A phenylalanine, the only aromatic ring of its kind on its strand, stood just ahead of a polar turn in SpaK, a type III secretion system chaperone from Pararobbsia. This chaperone was the target for a 94-residue minibinder.

Target sequence: MHVDVVALLEEGLRMVGRESLISPGLEAHSTIALDFNDSASIMIDQIDGDIWFSATLEITDERWESAALAILECVSEQSEYIASRAPSIFKRPGLVDLYALVSENFLGDAEAFLSALEGFQARVHQLFEVIA

Starting binder sequence: NEDDNAPPLRGTLTDDDIILILDIDEDDVEEVKDELEDLSGREVRVIEIDDDDDDDRVRFRFEIEIDEDEDEDDIERLFLRLVALALNLLSESR

Predicted starting complex, target first:
């Protein structure tokens, strides 16, 4: 039997991005963690039918101050797959969090979702290099 | 930070390996292994992770070696496809 990977991906995306997925199958707070070489881990979360991408990066307070303009330029660039057009950034002691709500336009198609995920990974990698 | 924040699926892409860690029943391991091998066309190695807390949580690590000659974009897409397959398999094995 030939497995249709595109169909499986589309099925998973619908399950993760639809409220009906909360009731019959997966937990509403399912988390997927993706680790990339020479970059920060990416988390994919479903919250009330919304799909979020996030990453947490380590940064010293000194580096935060010295790289502030570069960080701002990195995170302020707009992306079509982000519902708010640009990610949210939250600074904590020794850490910075990046969050993006994935636009519904990118959840109905496997290629669109993969493109969004690739785009977020590229942004996280860019930020990783800026704060290194 | 506590190590208690373990997702039901963790995917890791390195220079040498694609690694998927799944929280599944031991009875399902061979089926998951076979599905991952079918999608990738590659041998999948399975390692049981003994992460004993009071809850007796057991996870399984699925590893696929990758070749340095392979195109990075092609490997990234394979990795994401394997993640999607694993997610679908987790949703079916409630």
């Amino acid at each position: 039997m030939h497995v249709d990977v595109v169909a499986l991906l589309e099925e998973g995306l619908r399950m993760v991005g639809r409220e009906s997925l909360i009731s019959p199958g997966l937990e509403a707070h399912s988390t997927i963690a993706l680790d990339f070489n020479d970059s920060a881990s990416i988390m994919i979360d479903q919250i009330d039918g919304d799909i979020w991408f996030s990453a947490t990066l380590e940064i010293t307070d000194e580096r935060w101050e010295s790289a502030a303009l570069a960080i701002l330029e990195c995170v302020s660039e707009q992306s079509e797959y982000i519902a708010s057009r640009a990610p949210s950034i939250f600074k904590r002691p020794g850490l910075v969090d990046l969050y993006a709500l994935v636009s519904e336009n990118f959840l109905g198609d496997a290629e669109a979702f993969l493109s969004a995920l690739e785009g977020f990974q590229a942004r996280v990698h860019q930020l990783f290099e800026v704060i290194a | 930070n506590e190590d208690d924040n373990a997702p039901p699926l963790r995917g890791t892409l390195t220079d040498d390996d694609i690694i998927l860690i799944l929280d599944i029943d031991e009875d399902d391991v061979e089926e998951v292994k076979d599905e991952l091998e079918d999608l990738s066309g590659r041998e999948v190695r399975v390692i049981e992770i003994d992460d004993d807390d009071d809850d007796d949580r057991v996870r399984f690590r699925f590893e696929i070696e990758i070749d340095e000659d392979e195109d990075e974009d092609d490997i990234e897409r394979l990795f994401l496809r394997l993640v999607a397959l694993a997610l679908n398999l987790l949703s079916e094995s409630r």

Every structure and every effect on binding described here was computed rather than measured. Each variant was made by mutating the best binder design so far and was compared with it. The starting design had no reliably predicted position on the target.

Phe79Met+Leu80Gln, applied to the starting design, yielded a predicted looser binder. These neighbors in the binder's second helix lost an aromatic ring and a branched hydrocarbon chain, leaving less nonpolar surface. Neither design settled convincingly on the target, so no particular contact could be blamed.

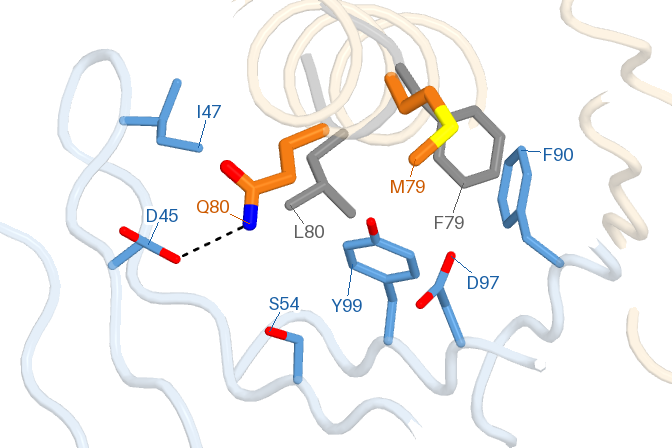
Phe79Met+Leu80Gln with target Ile47, Phe90 and Tyr99, the old binder laid onto the new pose; old side chains are gray, new ones orange and target residues blue. Dashes in these pictures mark polar contacts in a single prediction; only those that persist from model to model count as bonds in the text.

Leu13Ala+Leu85Tyr+Leu87Ile reduced predicted binding. It shortened a leucine in the binder's first strand and, in the second helix, introduced a bulky phenol and a side chain branched next to the backbone. The placement stayed uncertain, and the three effects could not be separated.

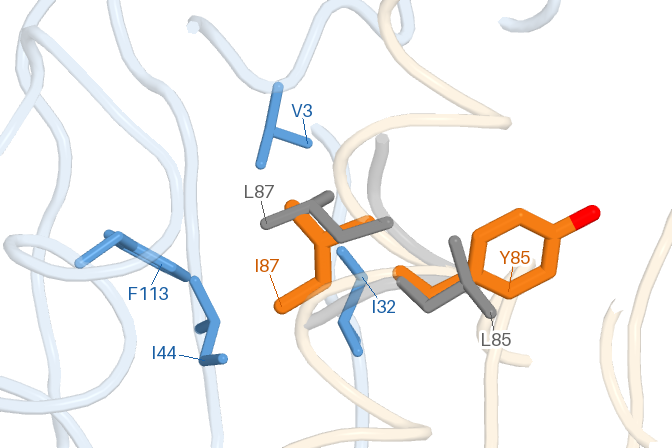
Leu85Tyr and Leu87Ile with target Val3, Ile32 and Phe113, the old binder laid onto the new pose.

Predicted binding by the Glu76Leu+Arg77Lys variant resembled that of the starting design. Early in the second helix, an acid became nonpolar and one positive side chain replaced another. No dependable interface emerged, and the starting design was kept.

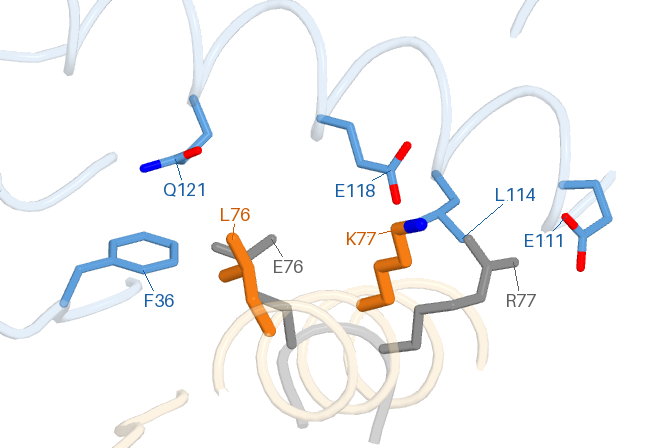
Glu76Leu+Arg77Lys with target Phe36, Glu118 and Gln121.

Judged against the starting design, the Phe79Ala variant's modelled hold on the target was looser. Alanine suits a helix well, so the loss of the large ring was a likelier cause than damage to the backbone. Methionine at this position had also been part of a setback, though there were no trustworthy contacts to show what the ring did.

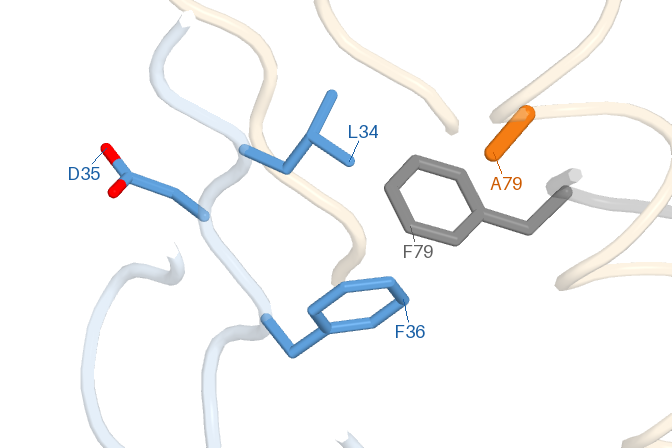
Phe79Ala with target Leu34, Asp35 and Phe36.

Introducing Leu90Asp lowered the binder's predicted affinity. Aspartate is a poor helix former and is costly to bury, and either property could have mattered near the end of the second helix. With the binder's position unresolved, both remained conjecture.

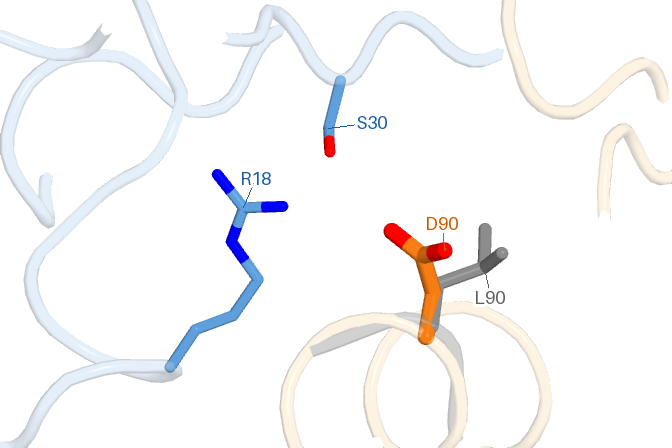
Leu90Asp with target Arg18 and Ser30, the old binder laid onto the new pose.

The computed effect of Gly11Thr on binding was negative. Threonine normally does well in a strand, yet here in the binder's first strand it fared worse than a residue with no side chain. Neither design offered reliable contacts to explain this.

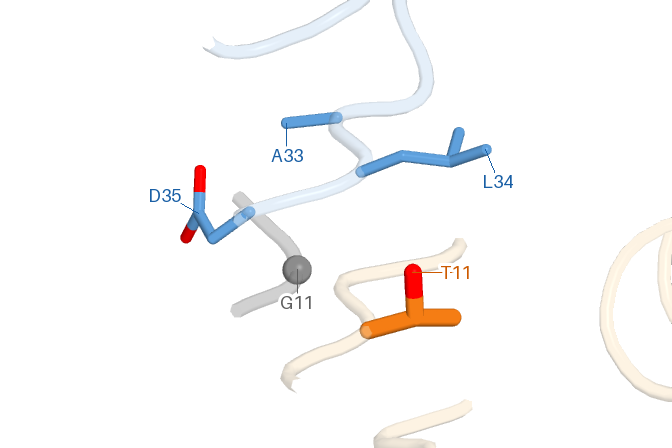
Gly11Thr with target Ala33, Leu34 and Asp35.

Gly11Ala also yielded a predicted looser binder, again without a settled placement. Since even a methyl group was unfavorable, position 11 may have lacked room for a side chain or needed the backbone freedom of glycine.

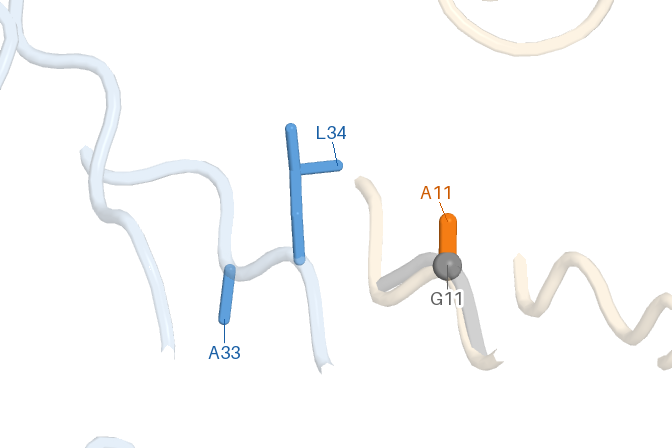
Gly11Ala with target Ala33 and Leu34, the old binder laid onto the new pose.

In this binder, Phe79Tyr+Arg94Leu reduced predicted binding. The helix kept its ring but gained a hydroxyl, while the last residue of the chain lost its positive side chain. Every replacement of Phe79 had now accompanied a decline, although only alanine had been tested alone and none gave an interpretable interface.

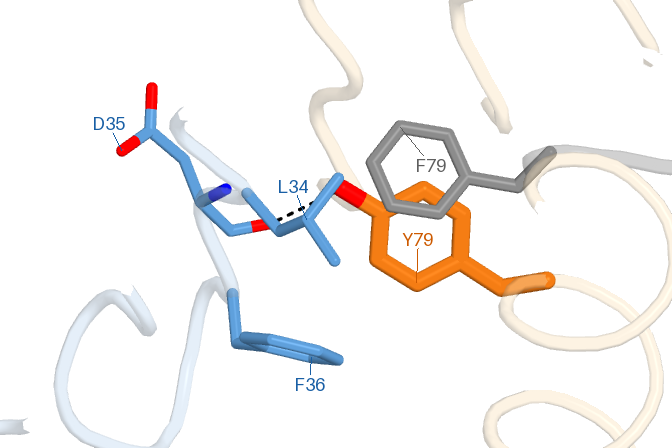
Phe79Tyr with target Leu34, Asp35 and Phe36.

Predicted binding by the Arg81Glu+Val83Thr+Arg94Glu variant trailed that of the starting design. It made a valine in the second helix more polar and reversed two positive charges, one in that helix and one at the chain's end. Both proteins were already acidic, so added repulsion was plausible, but the docking was too uncertain to confirm it.

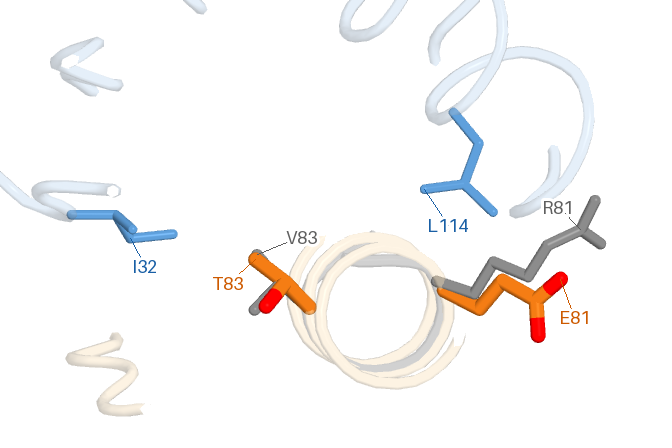
Arg81Glu and Val83Thr with target Ile32 and Leu114, the old binder laid onto the new pose.

The Pro7Met+Thr12Val+Ser91Met variant's modelled hold was looser than that of the starting design. Nonpolar side chains had been placed in the opening loop, the first strand and the second helix. No defined binding mode resulted, and the cause of the decline was unclear.

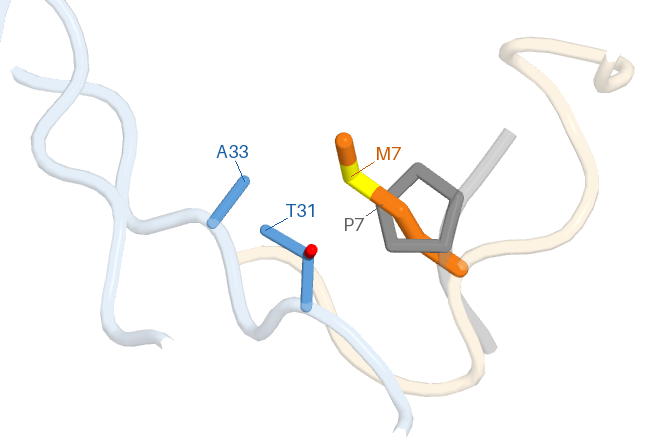
Pro7Met with target Thr31 and Ala33.

Introducing Glu72Lys+Asp74Ala+Glu76Thr greatly raised predicted affinity, and this variant became the best design so far. For the first time the binder took up a well-defined position. The new residues, all at the start of the second helix, touched little themselves: Lys72 grazed target Asp38, Thr76 brushed target Phe36 and Gln121, and Ala74 made no lasting contact.

Removing three acids and adding a base may have eased repulsion from a site bearing target Asp35, Asp38 and Glu118, allowing the rest of the binder to dock. No single mutation could be credited, and the earlier removal of Glu76, together with Arg77Lys, had not been enough.

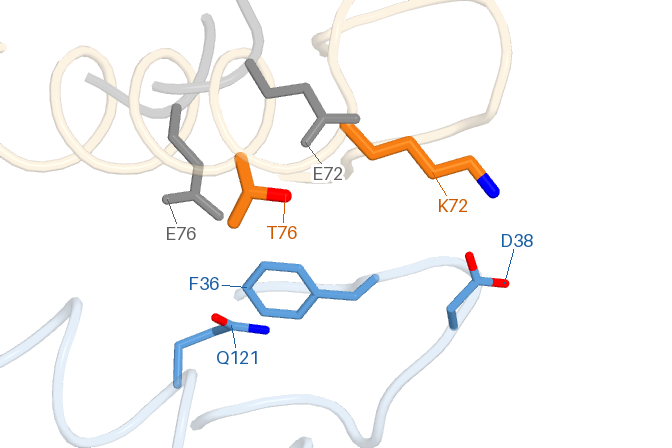
Glu72Lys and Glu76Thr with target Phe36, Asp38 and Gln121.

The computed effect of Thr76Val+Arg77Gly on binding was strongly negative. Binder Thr76 had lightly touched target Phe36 and Gln121, and Arg77 had lain against target Glu118; afterward the complex had no dependable arrangement. Glycine removed a positive side chain beside an acid and probably destabilized the helix, while valine removed a hydroxyl. Either mutation could have contributed.

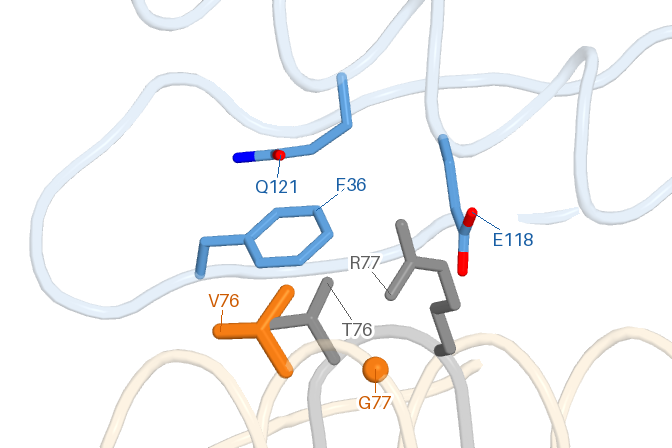
Thr76Val+Arg77Gly with target Phe36, Glu118 and Gln121.

Leu80Ile, applied to the best design so far, yielded a far looser binder in the prediction. Binder Leu80 had nestled against target Phe36, Leu117 and Glu118, between a strand and a helix, and with isoleucine the defined placement vanished. The two residues are isomers, but isoleucine branches closer to the backbone and is less comfortable in a helix. The site therefore seemed to need leucine's shape as well as its nonpolar character, consistent with the earlier decline when glutamine was among the changes.

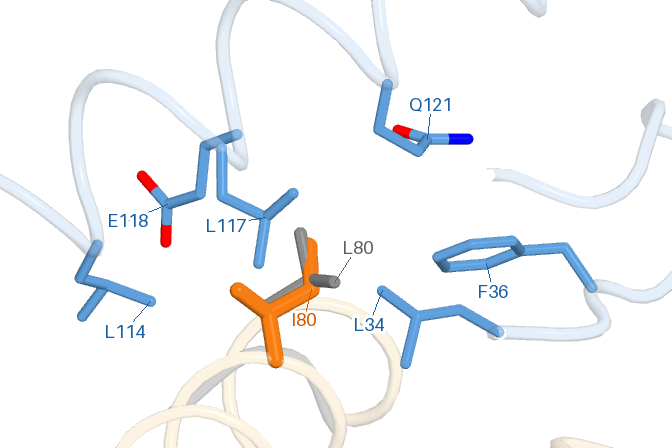
Leu80Ile with target Phe36, Leu117 and Glu118.

Ala84Val boosted predicted binding and was carried forward. One helical turn beyond Leu80, the binder's alanine had made no persistent contact, whereas valine reached Ala110, Phe113 and Leu114 on a target helix. Its extra methyl groups probably filled a nonpolar gap. Elsewhere, binder Leu87 gained contact with target Leu8, and binder Thr12 lost a hydrogen bond to target Asp35. Branching next to the backbone was thus acceptable here, where it came with greater reach.

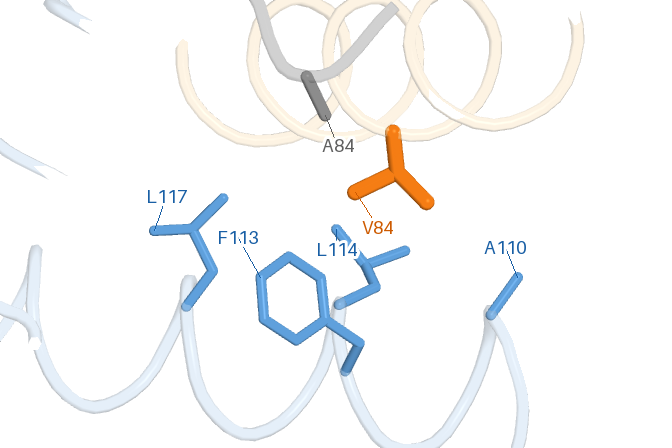
Ala84Val with target Ala110, Phe113 and Leu114.

Predicted binding by the Pro7Asn+Asn88Ile variant surpassed that of the best design so far, and both mutations were retained. In the binder's second helix, Asn88 had rested on target Val3, while Ile88 packed against target Leu9 and Gly12. In the opening loop, Pro7 had packed against target Thr31, which Asn7 only skimmed, but neighboring binder Ala6 gained a backbone hydrogen bond to that threonine.

The binder also shifted, so that its Val84 left target Ala110 and its Leu87 and Ser91 left target Leu8. Isoleucine plausibly suited the nonpolar patch beside a glycine, and removing proline may have freed the loop to pair with the target strand. Their separate contributions were unknown.

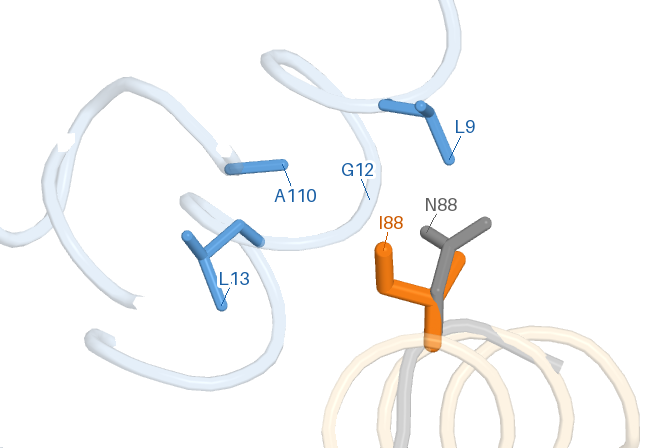
Asn88Ile with target Leu9, Gly12 and Leu13, the old binder laid onto the new pose.

Judged against the best design so far, the Asp3Glu+Arg77His variant's modelled hold was neither firmer nor looser, and it was not kept. Position 3, in the binder's opening loop, had no stable contact with either acid. His77 hydrogen-bonded to target Glu118 where arginine had packed, and binder Thr76 lost its packing against target Gln121. Arginine therefore appeared replaceable by another side chain able to engage that glutamate.

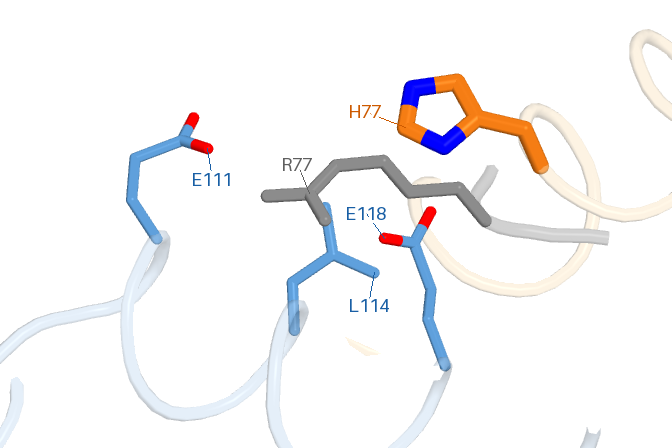
Arg77His with target Glu111, Leu114 and Glu118.

Introducing Asp17Ala+Ile75Val+Glu92Leu left predicted affinity about the same, so the best design so far stood. Binder positions 17, in the second strand, and 75, in the second helix, had no steady target contact before or after. Near the end of that helix, Leu92 reached target Met15, which the glutamate had not, but binder Thr76 again lost its packing against target Gln121. A new nonpolar contact at the rim thus brought no evident net gain.

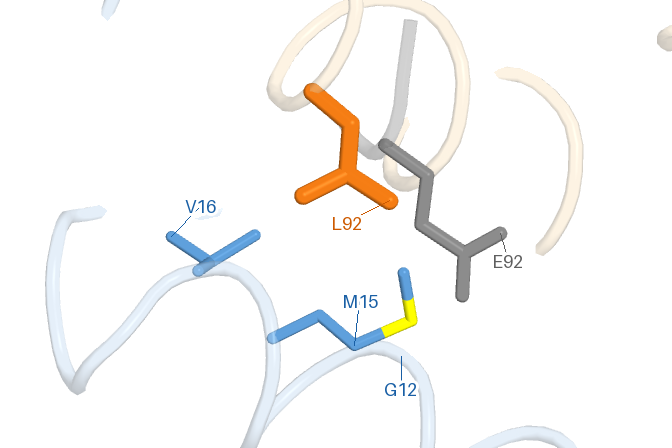
Glu92Leu with target Gly12, Met15 and Val16.

The computed effect of Glu35Gln on binding was neutral, and the mutation was not adopted. In the binder's first helix, the glutamate had made no regular contact, and glutamine only grazed target Leu8. Removing a negative charge this peripheral apparently mattered little.

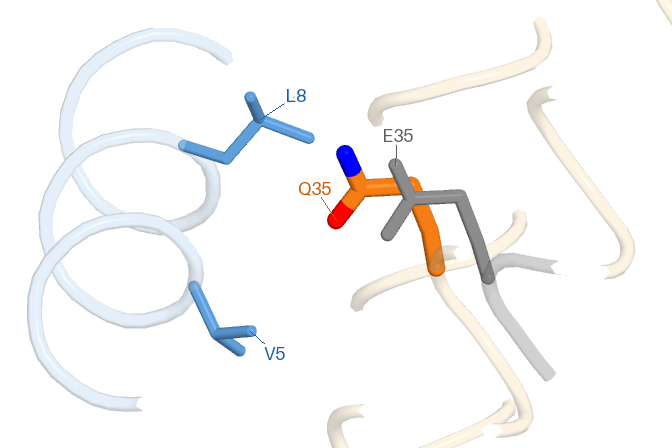
Glu35Gln with target Val5 and Leu8.

The best design overall carried Pro7Asn+Glu72Lys+Asp74Ala+Glu76Thr+Ala84Val+Asn88Ile. It had a confidently modelled interface and was predicted to bind far better than the starting design.

Final binder sequence: NEDDNANPLRGTLTDDDIILILDIDEDDVEEVKDELEDLSGREVRVIEIDDDDDDDRVRFRFEIEIDEDEDKDAITRLFLRLVVLALILLSESR

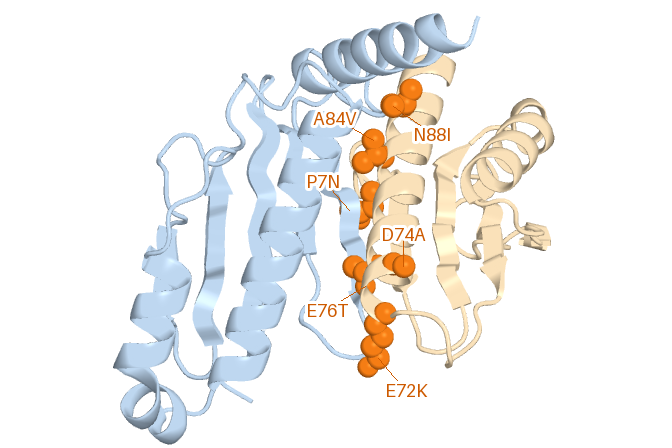
The whole final complex, with the target pale blue, the binder pale orange and side chains that differ from the start as orange spheres.

The predictions favored a binder that paired a strand with the target's strand and laid a helix on the adjoining nonpolar surface. Backbone hydrogen bonds joined binder Ala6 to target Thr31, binder Gly11 to target Ala33 and Asp35, and binder Leu13 to target Asp35 and Asn37. This close pairing may explain the earlier preference for glycine at position 11. Alongside it, binder Pro8 and Leu9 covered target Ile32, and binder Leu13 met target Phe36. Polar partners completed the edge: binder Arg10 formed a salt bridge with target Asp35, and binder Asp15 hydrogen-bonded to target Asn37.

On the binder's helix, the predictions favored nonpolar side chains of particular shapes. Phe79 lay against target Leu34 and Phe36, and Leu80 against target Leu117, Glu118 and Gln121. Valine at 84 fitted target Phe113 and Leu114, and isoleucine at 88, tested only with Pro7Asn, fitted target Leu9 and Gly12. Binder Val83 and Leu87 added packing on target Leu34 and Ile32, respectively. Near the target's acids, the preferred binder had a less acidic start to its helix, with arginine or histidine at 77 facing target Glu118.

The changes to avoid, by these predictions, were a side chain at binder position 11, loss of the ring at 79, isoleucine at 80, aspartate at 90, and valine at 76 combined with glycine at 77. Added contacts at the rim offered little, whereas filling the nonpolar gap beside target Phe113 improved predicted binding.